The target is a serine/threonine protein phosphatase from Actinomycetota, possibly a single domain of it.

Target sequence: MNPDWTPHRRDDGELLGWIRPEGSGWVAVDLLGHDMTEPVEWLDAEEALEARGLGWLAEKWMLEREGAAPLAVRLVEVTPERIVVKSEDFGAIDAPLRTYELGWPAPAALRLRAPEDTPLTF

Starting nanobody, numbered sequentially along the chain: QLQLVESGGGLVQAGGSMRLSCAASGSFLIARYGWHRQAPGKQRELVAAIFVGRTDYDDSVKGRFTISRDNTKNTVYLQMNSLKVEDTAVYYCAREVLGEDDDDYWGQGTQVTVSS

This is the structural model for those sequences.
């Protein structure tokens, strides 16, 4: 973890992400290691993290795969060392039920499920 | 290293309530935590799980059991209401990491016995 990054926590102690310096401003960084904002004032970076909260991590995600259909997954671990996801398709006969260890920051292959992914029920 | 310690089990009459606690020592990461149970002669089964506030329940306990997390105490709870004899089991707290045996963390278990 870069020492210039300041962890930002909610009142209940849950980590929401980090705030890093960039130029004369501040960038909010989410728990997957991605920039949430352009450089802004400190309070705006805090507000961005507070507004996003943590619920978005618990949504349904897709993992893009080379030469295969995207896999429906859920997050099961989020740390600055790694991100772990698990496939959701219990009962999918041809797809193994697996966990996948991803790096940190999360790769672009990991994305939130979008409305156009709706036919990917397994 | 992470250790999980269950408490709160015991004997209770059918229709009663009980709360199990799972205290975590070490890092209490953003991870999926769950309660599992194993009745004599049966396989261990997931009862409830929580990840960041998203909860999942086995159909047999939905509406009767509630899983929750207190981040300031590094503790996961299972509130069990309207208990039935078939809820009798050893209850285990677990942190699911990779879904492989060596990577998941399990507590020692706590006995819940529901008398009719």
């Amino acid at each position: 973890m870069n020492p210039d990054w300041t962890p930002h926590r909610r009142d209940d102690g849950e980590l929401l992400g980090w705030i890093r310096p960039e130029g004369s401003g501040w960038v909010a960084v989410d728990l997957l290691g991605h920039d949430m904002t352009e450089p802004v004032e400190w309070l705006d970076a805090e507000e961005a993290l507070e507004a996003r909260g943590l619920g978005w991590l618990a949504e349904k995600w897709m993992l893009e795969r080379e030469g295969a259909a995207p896999l429906a997954v859920r997050l099961v671990e989020v740390t600055p060392e790694r991100i772990v996801v698990k496939s959701e398709d219990f009962g999918a006969i041809d797809a193994p039920l697996r966990t996948y260890e991803l790096g940190w920051p999360a790769p672009a292959a990991l994305r939130l499920r979008a409305p156009e992914d709706t036919p990917l029920t397994f | 290293q992470l250790q999980l310690v269950e408490s709160g089990g015991g004997l209770v009459q059918a229709g009663g309530s009980m709360r199990l606690s799972c205290a975590a020592s070490g890092s209490f990461l953003i991870a999926r935590y769950g309660w599992h149970r194993q009745a004599p002669g049966k396989q261990r089964e997931l009862v409830a799980a929580i990840f960041v506030g998203r909860t999942d329940y086995d159909d047999s306990v939905k509406g009767r059991f509630t899983i929750s997390r207190d981040n300031t105490k590094n503790t996961v709870y299972l509130q069990m209401n309207s208990l039935k004899v078939e809820d009798t089991a050893v209850y285990y707290c677990a942190r699911e990491v990779l879904g492989e045996d060596d990577d998941d963390y399990w507590g020692q278990g706590t006995q819940v016995t529901v008398s009719s």

All structures and outcomes here are computed rather than measured, so read every effect on binding as a prediction.

The first candidate makes four nanobody edits: p.Ile30Tyr, p.Arg32Tyr, p.Arg54Lys and p.Val97Ala. In CDR1, Ile30 rests against target Leu31 and Val78, and Arg32 against target Val76. Arg54 in CDR2 contacts target Ala58 and the like-charged Arg74, while Val97 in CDR3 only grazes the surface.

With these edits, the modelled complex seems more tightly bound, and the candidate becomes the baseline. Tyr30 hydrogen-bonds to target Glu14 and the Leu15 backbone and lies against target Leu31 and Leu54. Tyr32 meets target Arg74, Lys54 no longer does, and CDR1 keeps its backbone hydrogen bonds. Added polar contacts and less repulsion may both help, though no single edit can be credited yet.

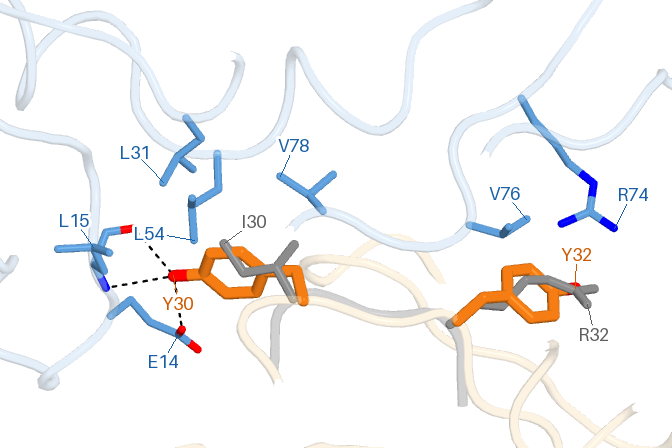
Edits p.Ile30Tyr and p.Arg32Tyr, with old side chains gray, new ones orange, and target residues including Glu14, Leu31, Arg74 and Val76 blue. The close-ups each come from a single predicted structure, whose polar contacts are dashed; the discussion ignores those that don't recur across predictions.

Next come p.Gly53Val in CDR2 and p.Asp103Tyr in CDR3, where neither old residue has a lasting target contact. This variant probably binds better, according to the prediction, and both edits are carried forward. Val53 brushes target Leu54 and Gly55, and neighboring binder Val52 regains contact with target Leu54, but Tyr103 finds no steady partner. CDR2 may sit more snugly, though the contacts explain little.

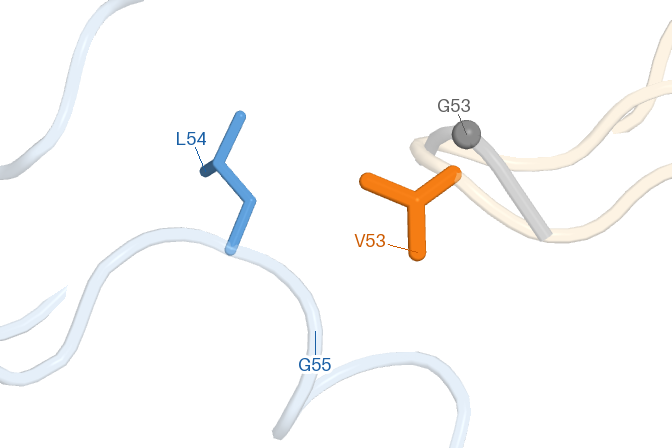
Edit p.Gly53Val beside target Leu54 and Gly55.

The pair p.Tyr30Asn and p.Gly99Arg replaces the tyrosine spanning target Glu14, Leu31 and Leu54, and a glycine that skims target Thr99. Under these edits, predicted binding is far worse, and no reliable bound arrangement emerges. Asparagine is probably too short to reach the tyrosine's partners, although the arginine could also contribute.

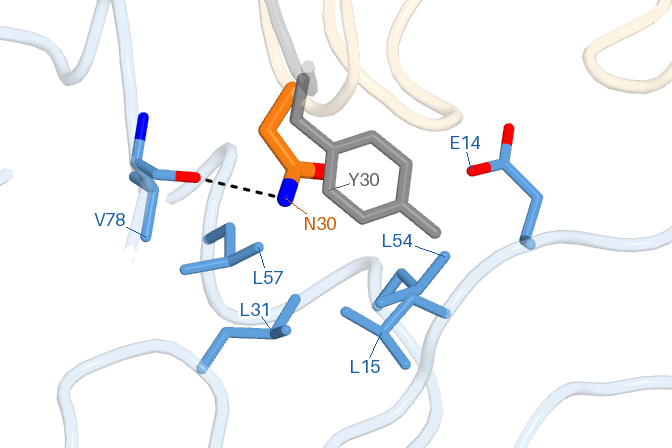
Edit p.Tyr30Asn among target Glu14, Leu15, Leu31 and Leu54.

Edit p.Phe51Ile changes a CDR2 ring nestled among target Leu57, Ala58, Leu75 and Val76. The candidate is predicted to underperform the baseline by a wide margin, and its placement on the target is uncertain. Isoleucine is also hydrophobic, so this patch seems to need the size or flat shape of the ring.

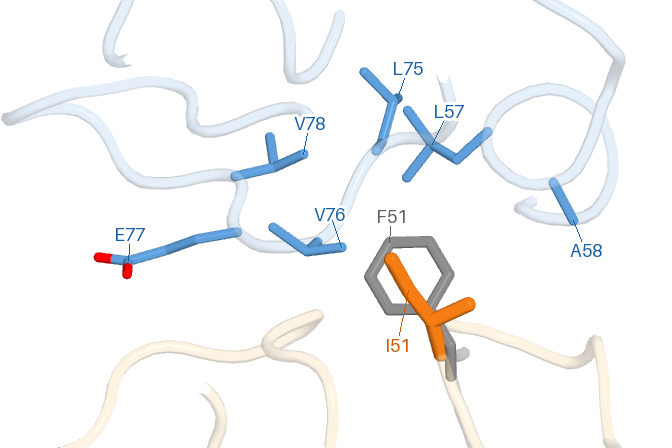
Edit p.Phe51Ile with target Leu57, Ala58, Leu75 and Val76.

Now take p.Phe28Gln with p.Ala97Tyr. Phe28 has no steady partner, and Ala97 only just reaches target Lys86. When these edits are introduced, the computed complex is about as tight as before, so the baseline stays. Tyr97 lies across target Val76, Glu77 and Val84 and hydrogen-bonds to target Arg82, while Gln28 makes only glancing contact. Binder Leu98 loses its hold on target Val84, which may offset the gains.

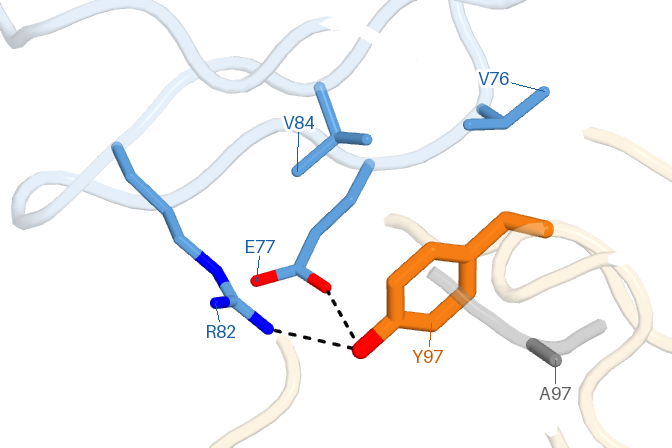
Edit p.Ala97Tyr with target Val76, Glu77, Arg82 and Val84.

Edit p.Val52Leu lengthens a CDR2 side chain that leans on target Leu54 and Leu57. With it, the modelled complex seems more loosely bound. Leu52 touches the same residues, so the contacts do not explain the loss; the compact, branched valine may simply fit better.

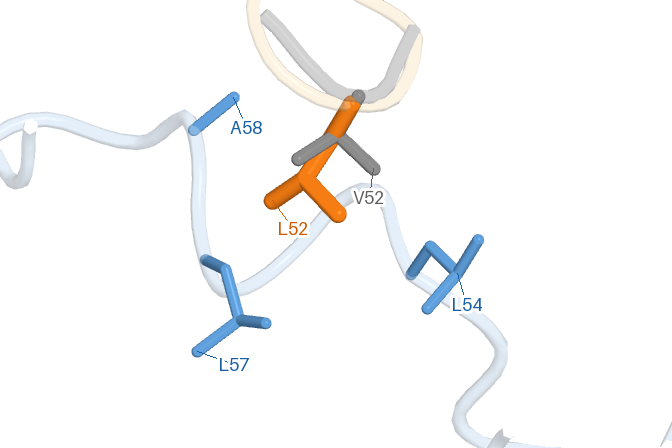
Edit p.Val52Leu near target Leu54, Leu57 and Ala58.

Another candidate combines p.Ala31Arg, p.Phe51Leu and p.Glu100Met. Phe51 occupies the patch around target Leu57 and Leu75, Ala31 grazes target Val76 and Glu77, and Glu100 skims target Leu97 and Arg98. The variant is expected to bind far worse, and it has no dependable pose. Loss of the ring is a plausible cause, given p.Phe51Ile, but the three effects cannot be separated.

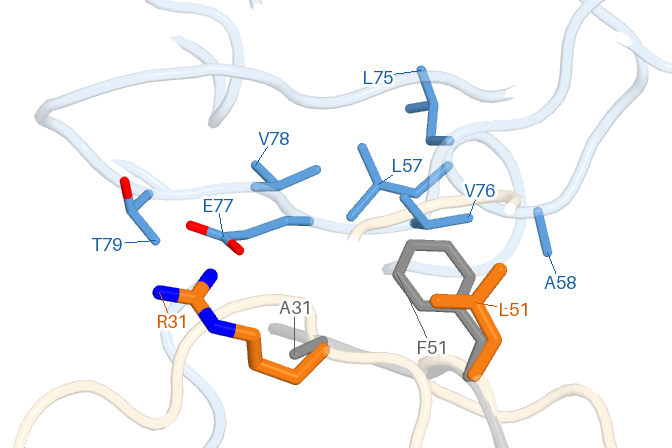
Edits p.Phe51Leu and p.Ala31Arg, overlaid on the earlier design's pose, with target Leu57, Leu75, Val76 and Glu77.

Consider p.Phe28Ile, p.Leu29Ser, p.Ala31Pro and p.Leu98Ser together. Leu29 rests on target Thr79 and Leu98 on target Arg82 and Val84, while Phe28 and Ala31 make little or no contact. Under this set, computed binding is much worse, with no trustworthy structure to inspect. Proline might distort the CDR1 backbone where it pairs with the target strand, and the serines offer less nonpolar surface.

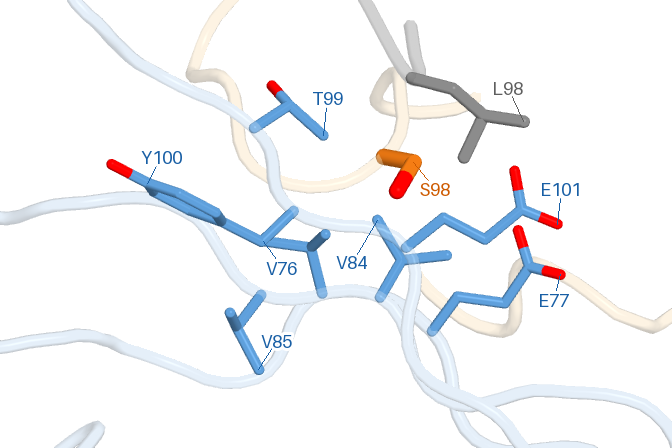
Edit p.Leu98Ser, superimposed on the earlier design's pose, near target Val84, Thr99 and Glu101.

On its own, p.Tyr30Ile restores the starting residue in place of the tyrosine bonded to target Glu14 and Leu15. In the prediction it falls far behind the baseline, and the binding mode is unresolved. This isolates position 30: tyrosine probably matters because its ring covers the target's leucines while its hydroxyl reaches polar partners that isoleucine cannot use.

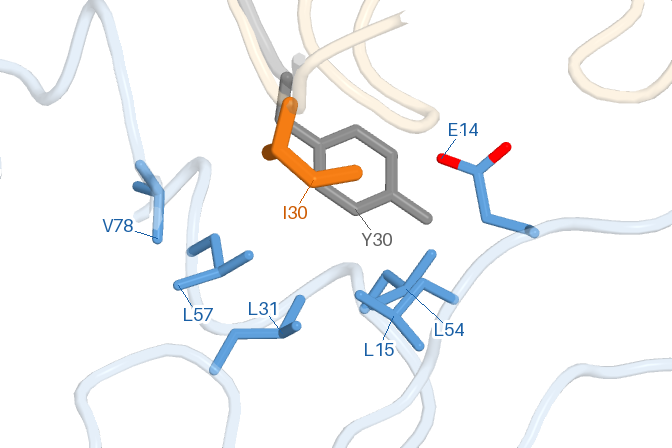
Edit p.Tyr30Ile with target Glu14, Leu15, Leu31 and Leu54.

Edit p.Tyr33Phe removes the hydroxyl from a CDR1 residue with no stable target contact. When it is introduced, the predicted complex is weaker. Phe33 makes no stable contact either, so the interface offers no explanation, though the hydroxyl might support the nanobody's own loops.

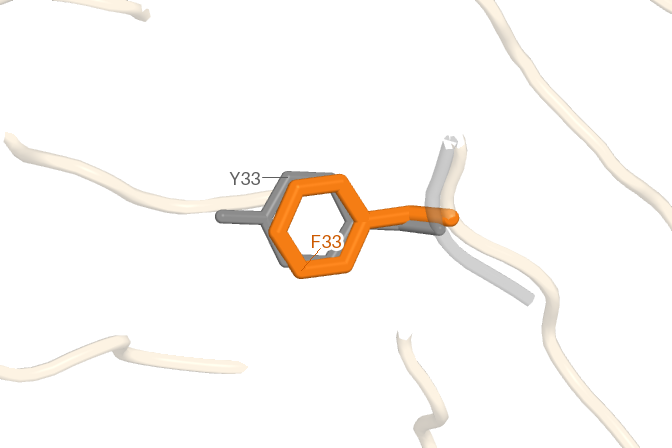
Edit p.Tyr33Phe, with no target residue near enough to draw.

The next candidate joins p.Phe28Gln and p.Ala97Tyr with p.Glu100Ser. Phe28 lacks a steady partner, Ala97 brushes target Lys86, and Glu100 skims target Leu97 and Arg98. Predicted affinity goes up, and all three edits enter the baseline.

Tyr97 covers target Val76 and Val84 and hydrogen-bonds to target Glu77 and the Val76 backbone. Binder Tyr103 gains a hydrogen bond to target Glu101, while binder Glu96 loses its salt bridges to target Arg74 and Lys86. Neither Gln28 nor Ser100 holds the target. Since the other two edits were about neutral together, p.Glu100Ser appears to tip the balance in this combination, perhaps by letting CDR3 settle differently.

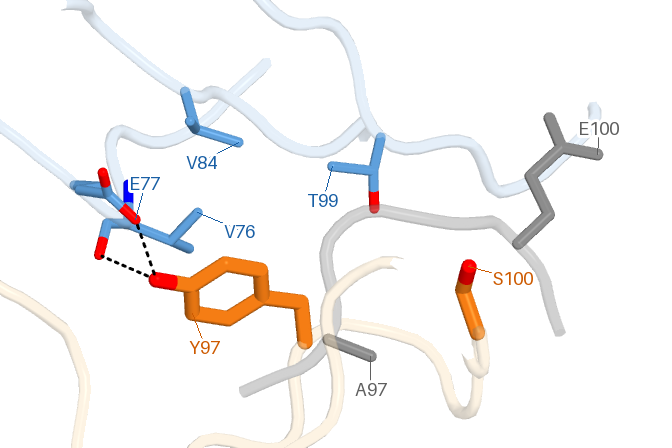
Edits p.Ala97Tyr and p.Glu100Ser, with the old binder overlaid on the new pose, near target Val76, Glu77, Val84 and Thr99.

Edits p.Tyr30Ile and p.Tyr103Asp return two positions to their starting residues. Tyr30 bonds to target Glu14 and Leu15, and Tyr103 now contacts target Val84, Thr99 and Glu101. With both edits, the modelled complex seems far more loosely bound and cannot be placed reliably. The change at position 30 could suffice, although an aspartate near target Glu101 might add repulsion.

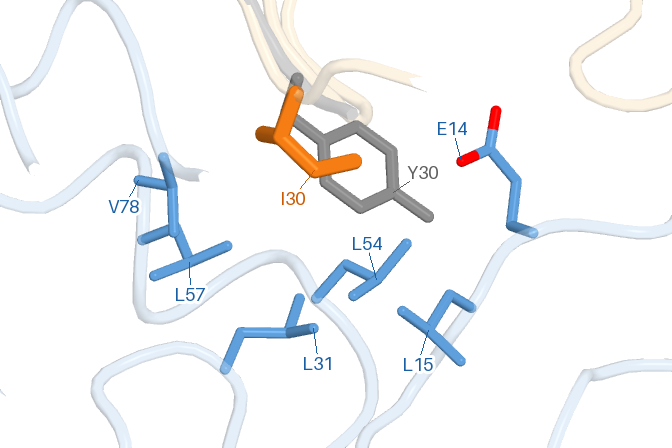
Edit p.Tyr30Ile amid target Glu14, Leu31, Leu54 and Val78.

Edit p.Ala31Lys puts a long, positive side chain where alanine lightly touches target Val76 and Glu77. The prediction is that this variant probably binds worse. Lys31 lies against target Glu77 without forming a salt bridge, and the links from binder Leu98 to target Leu97 and binder Tyr103 to target Glu101 disappear. The extra bulk may unsettle CDR3, so a nearby opposite charge is no guarantee of a gain.

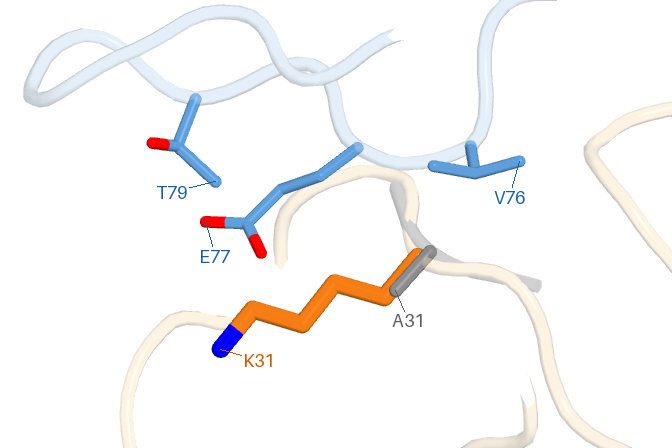
Edit p.Ala31Lys beside target Val76, Glu77 and Thr79.

In the candidate with p.Gln28Ile and p.Tyr30Ile, isoleucines replace a glutamine with no steady partner and the tyrosine that reaches target Glu14, Leu15 and Leu54. Under these edits, predicted binding is far worse. Ile28 only grazes target Val78 and Thr79. Ile30 still touches target Leu31 and keeps the backbone bond to target Val78, but the tyrosine's longer reach is gone, which likely explains the drop.

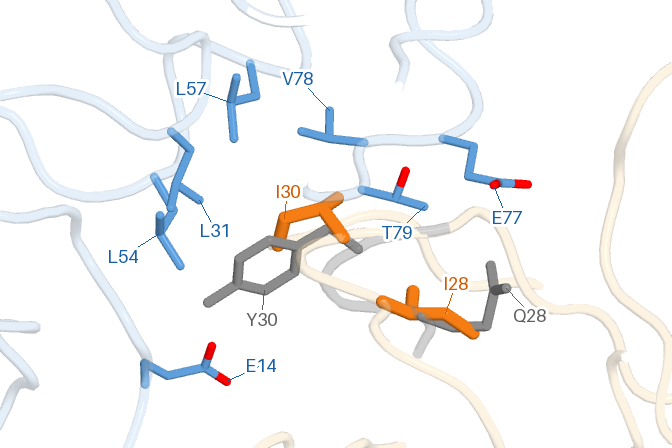
Edits p.Tyr30Ile and p.Gln28Ile with target Glu14, Leu31, Val78 and Thr79.

Edit p.Ser27Arg alters a CDR1 serine that makes no lasting target contact. The candidate roughly matches the baseline in computed binding and is not kept. Arg27 merely brushes target Thr79, which suggests that it is too peripheral to add much.

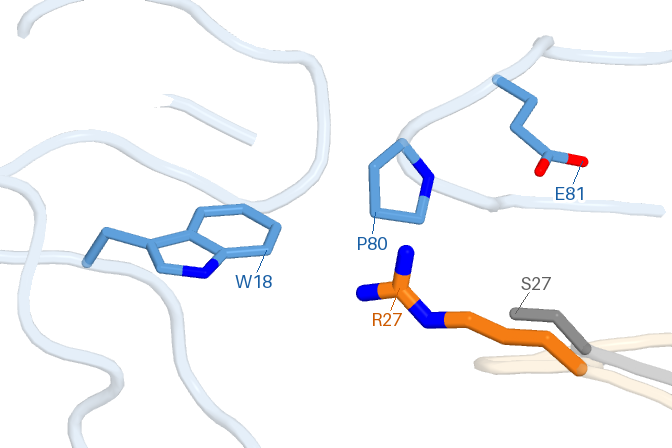
Edit p.Ser27Arg with target Trp18, Pro80 and Glu81.

Now p.Tyr30Ile is paired with p.Val53Ile. Tyr30 sits among target Glu14, Leu15, Leu31 and Leu54, and Val53 skims target Leu54 and Gly55. When both edits are introduced, the predicted complex is much weaker and its geometry uncertain. Replacing Tyr30 has that effect alone, so this says little about position 53.

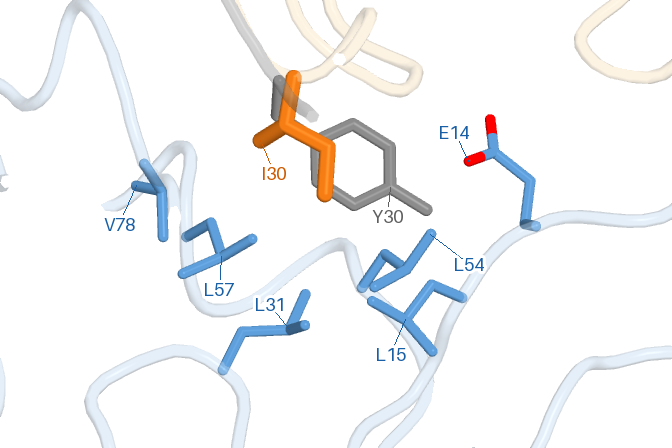
Edit p.Tyr30Ile near target Glu14, Leu31, Leu54 and Leu57.

Edit p.Leu98Gly removes a CDR3 side chain that now lies against target Lys86, Leu97, Arg98 and Thr99. Predicted affinity rises, and the edit joins the baseline. Gly98 only grazes target Lys86 and Leu97, while binder Tyr97 gains close contact with target Glu77. A smaller, more flexible neighbor may let the tyrosine seat better, outweighing the lost contacts.

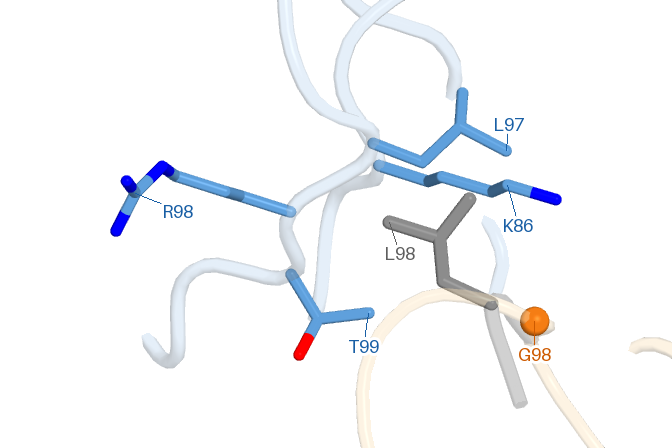
Edit p.Leu98Gly with target Lys86, Leu97, Arg98 and Thr99.

Edit p.Arg95Thr replaces a CDR3 arginine that forms a salt bridge with target Glu77 but also sits near the positive target Arg82. With this edit, the modelled complex seems far more loosely bound. Thr95 has no steady partner, and binder Tyr97 loses its hydrogen bond to target Glu77 and its contacts with target Val76 and Val84. The salt bridge probably positions the loop and is worth more than any repulsion costs.

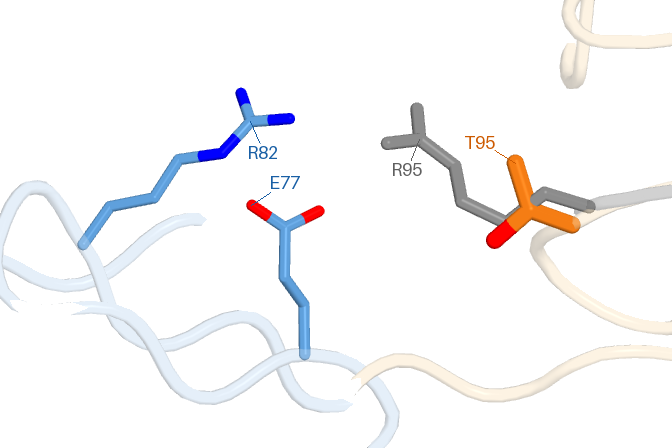
Edit p.Arg95Thr near target Glu77 and Arg82.

The pair p.Tyr30Ile and p.Tyr103Asp is tried again, on the baseline containing Gly98. Tyr30 still bonds to target Glu14 and Leu15, while Tyr103 rests on target Arg82 and Val84 and bonds to target Glu101. The variant is predicted to bind far worse, with no convincing pose. As before, losing Tyr30 could account for this, leaving the contribution of Tyr103 unresolved.

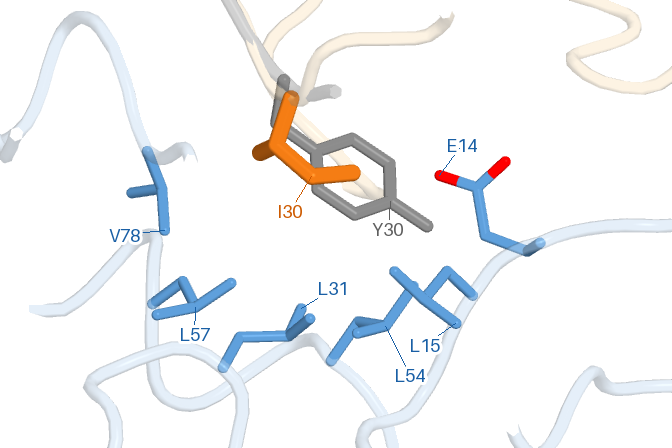
Edit p.Tyr30Ile alongside target Glu14, Leu15, Leu31 and Val78.

The best design overall carries p.Phe28Gln, p.Ile30Tyr, p.Arg32Tyr, p.Gly53Val, p.Arg54Lys, p.Val97Tyr, p.Leu98Gly, p.Glu100Ser and p.Asp103Tyr relative to the start. It is predicted to bind far better than the starting nanobody, and its interface is modelled with confidence.

Final sequence: QLQLVESGGGLVQAGGSMRLSCAASGSQLYAYYGWHRQAPGKQRELVAAIFVVKTDYDDSVKGRFTISRDNTKNTVYLQMNSLKVEDTAVYYCAREYGGSDDYDYWGQGTQVTVSS

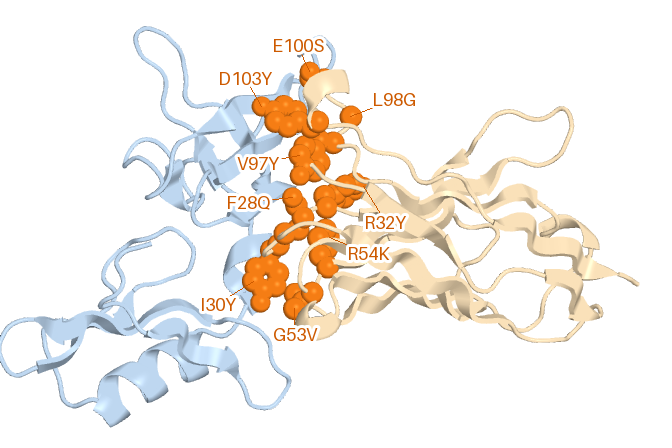
The whole final complex, with the target pale blue, the binder pale orange, and side chains that differ from the start as orange spheres.

For this target, the predictions favor a binder whose CDR1 backbone pairs with target Val76 and Val78, supported by three key side chains. Position 30 calls for tyrosine, with its ring against target Leu31 and Leu54 and its hydroxyl toward target Glu14 and the Leu15 backbone. Position 51 calls for phenylalanine in the hydrophobic patch of target Leu57, Ala58, Leu75 and Val76. Position 95 calls for arginine to pair with target Glu77.

Around these, the predictions favor alanine at binder position 31, tyrosine at 33, valine at 52 and glycine at 98. Binder Tyr97 and Tyr103 cover target Val84 and hydrogen-bond to the target's Glu77 and Glu101 respectively, though both appear in improved designs only alongside other edits, notably p.Glu100Ser for Tyr97. The modelled results argue against trading the rings at 30 and 51 for smaller side chains, removing the salt bridge at 95, or adding bulk at 31 and 52.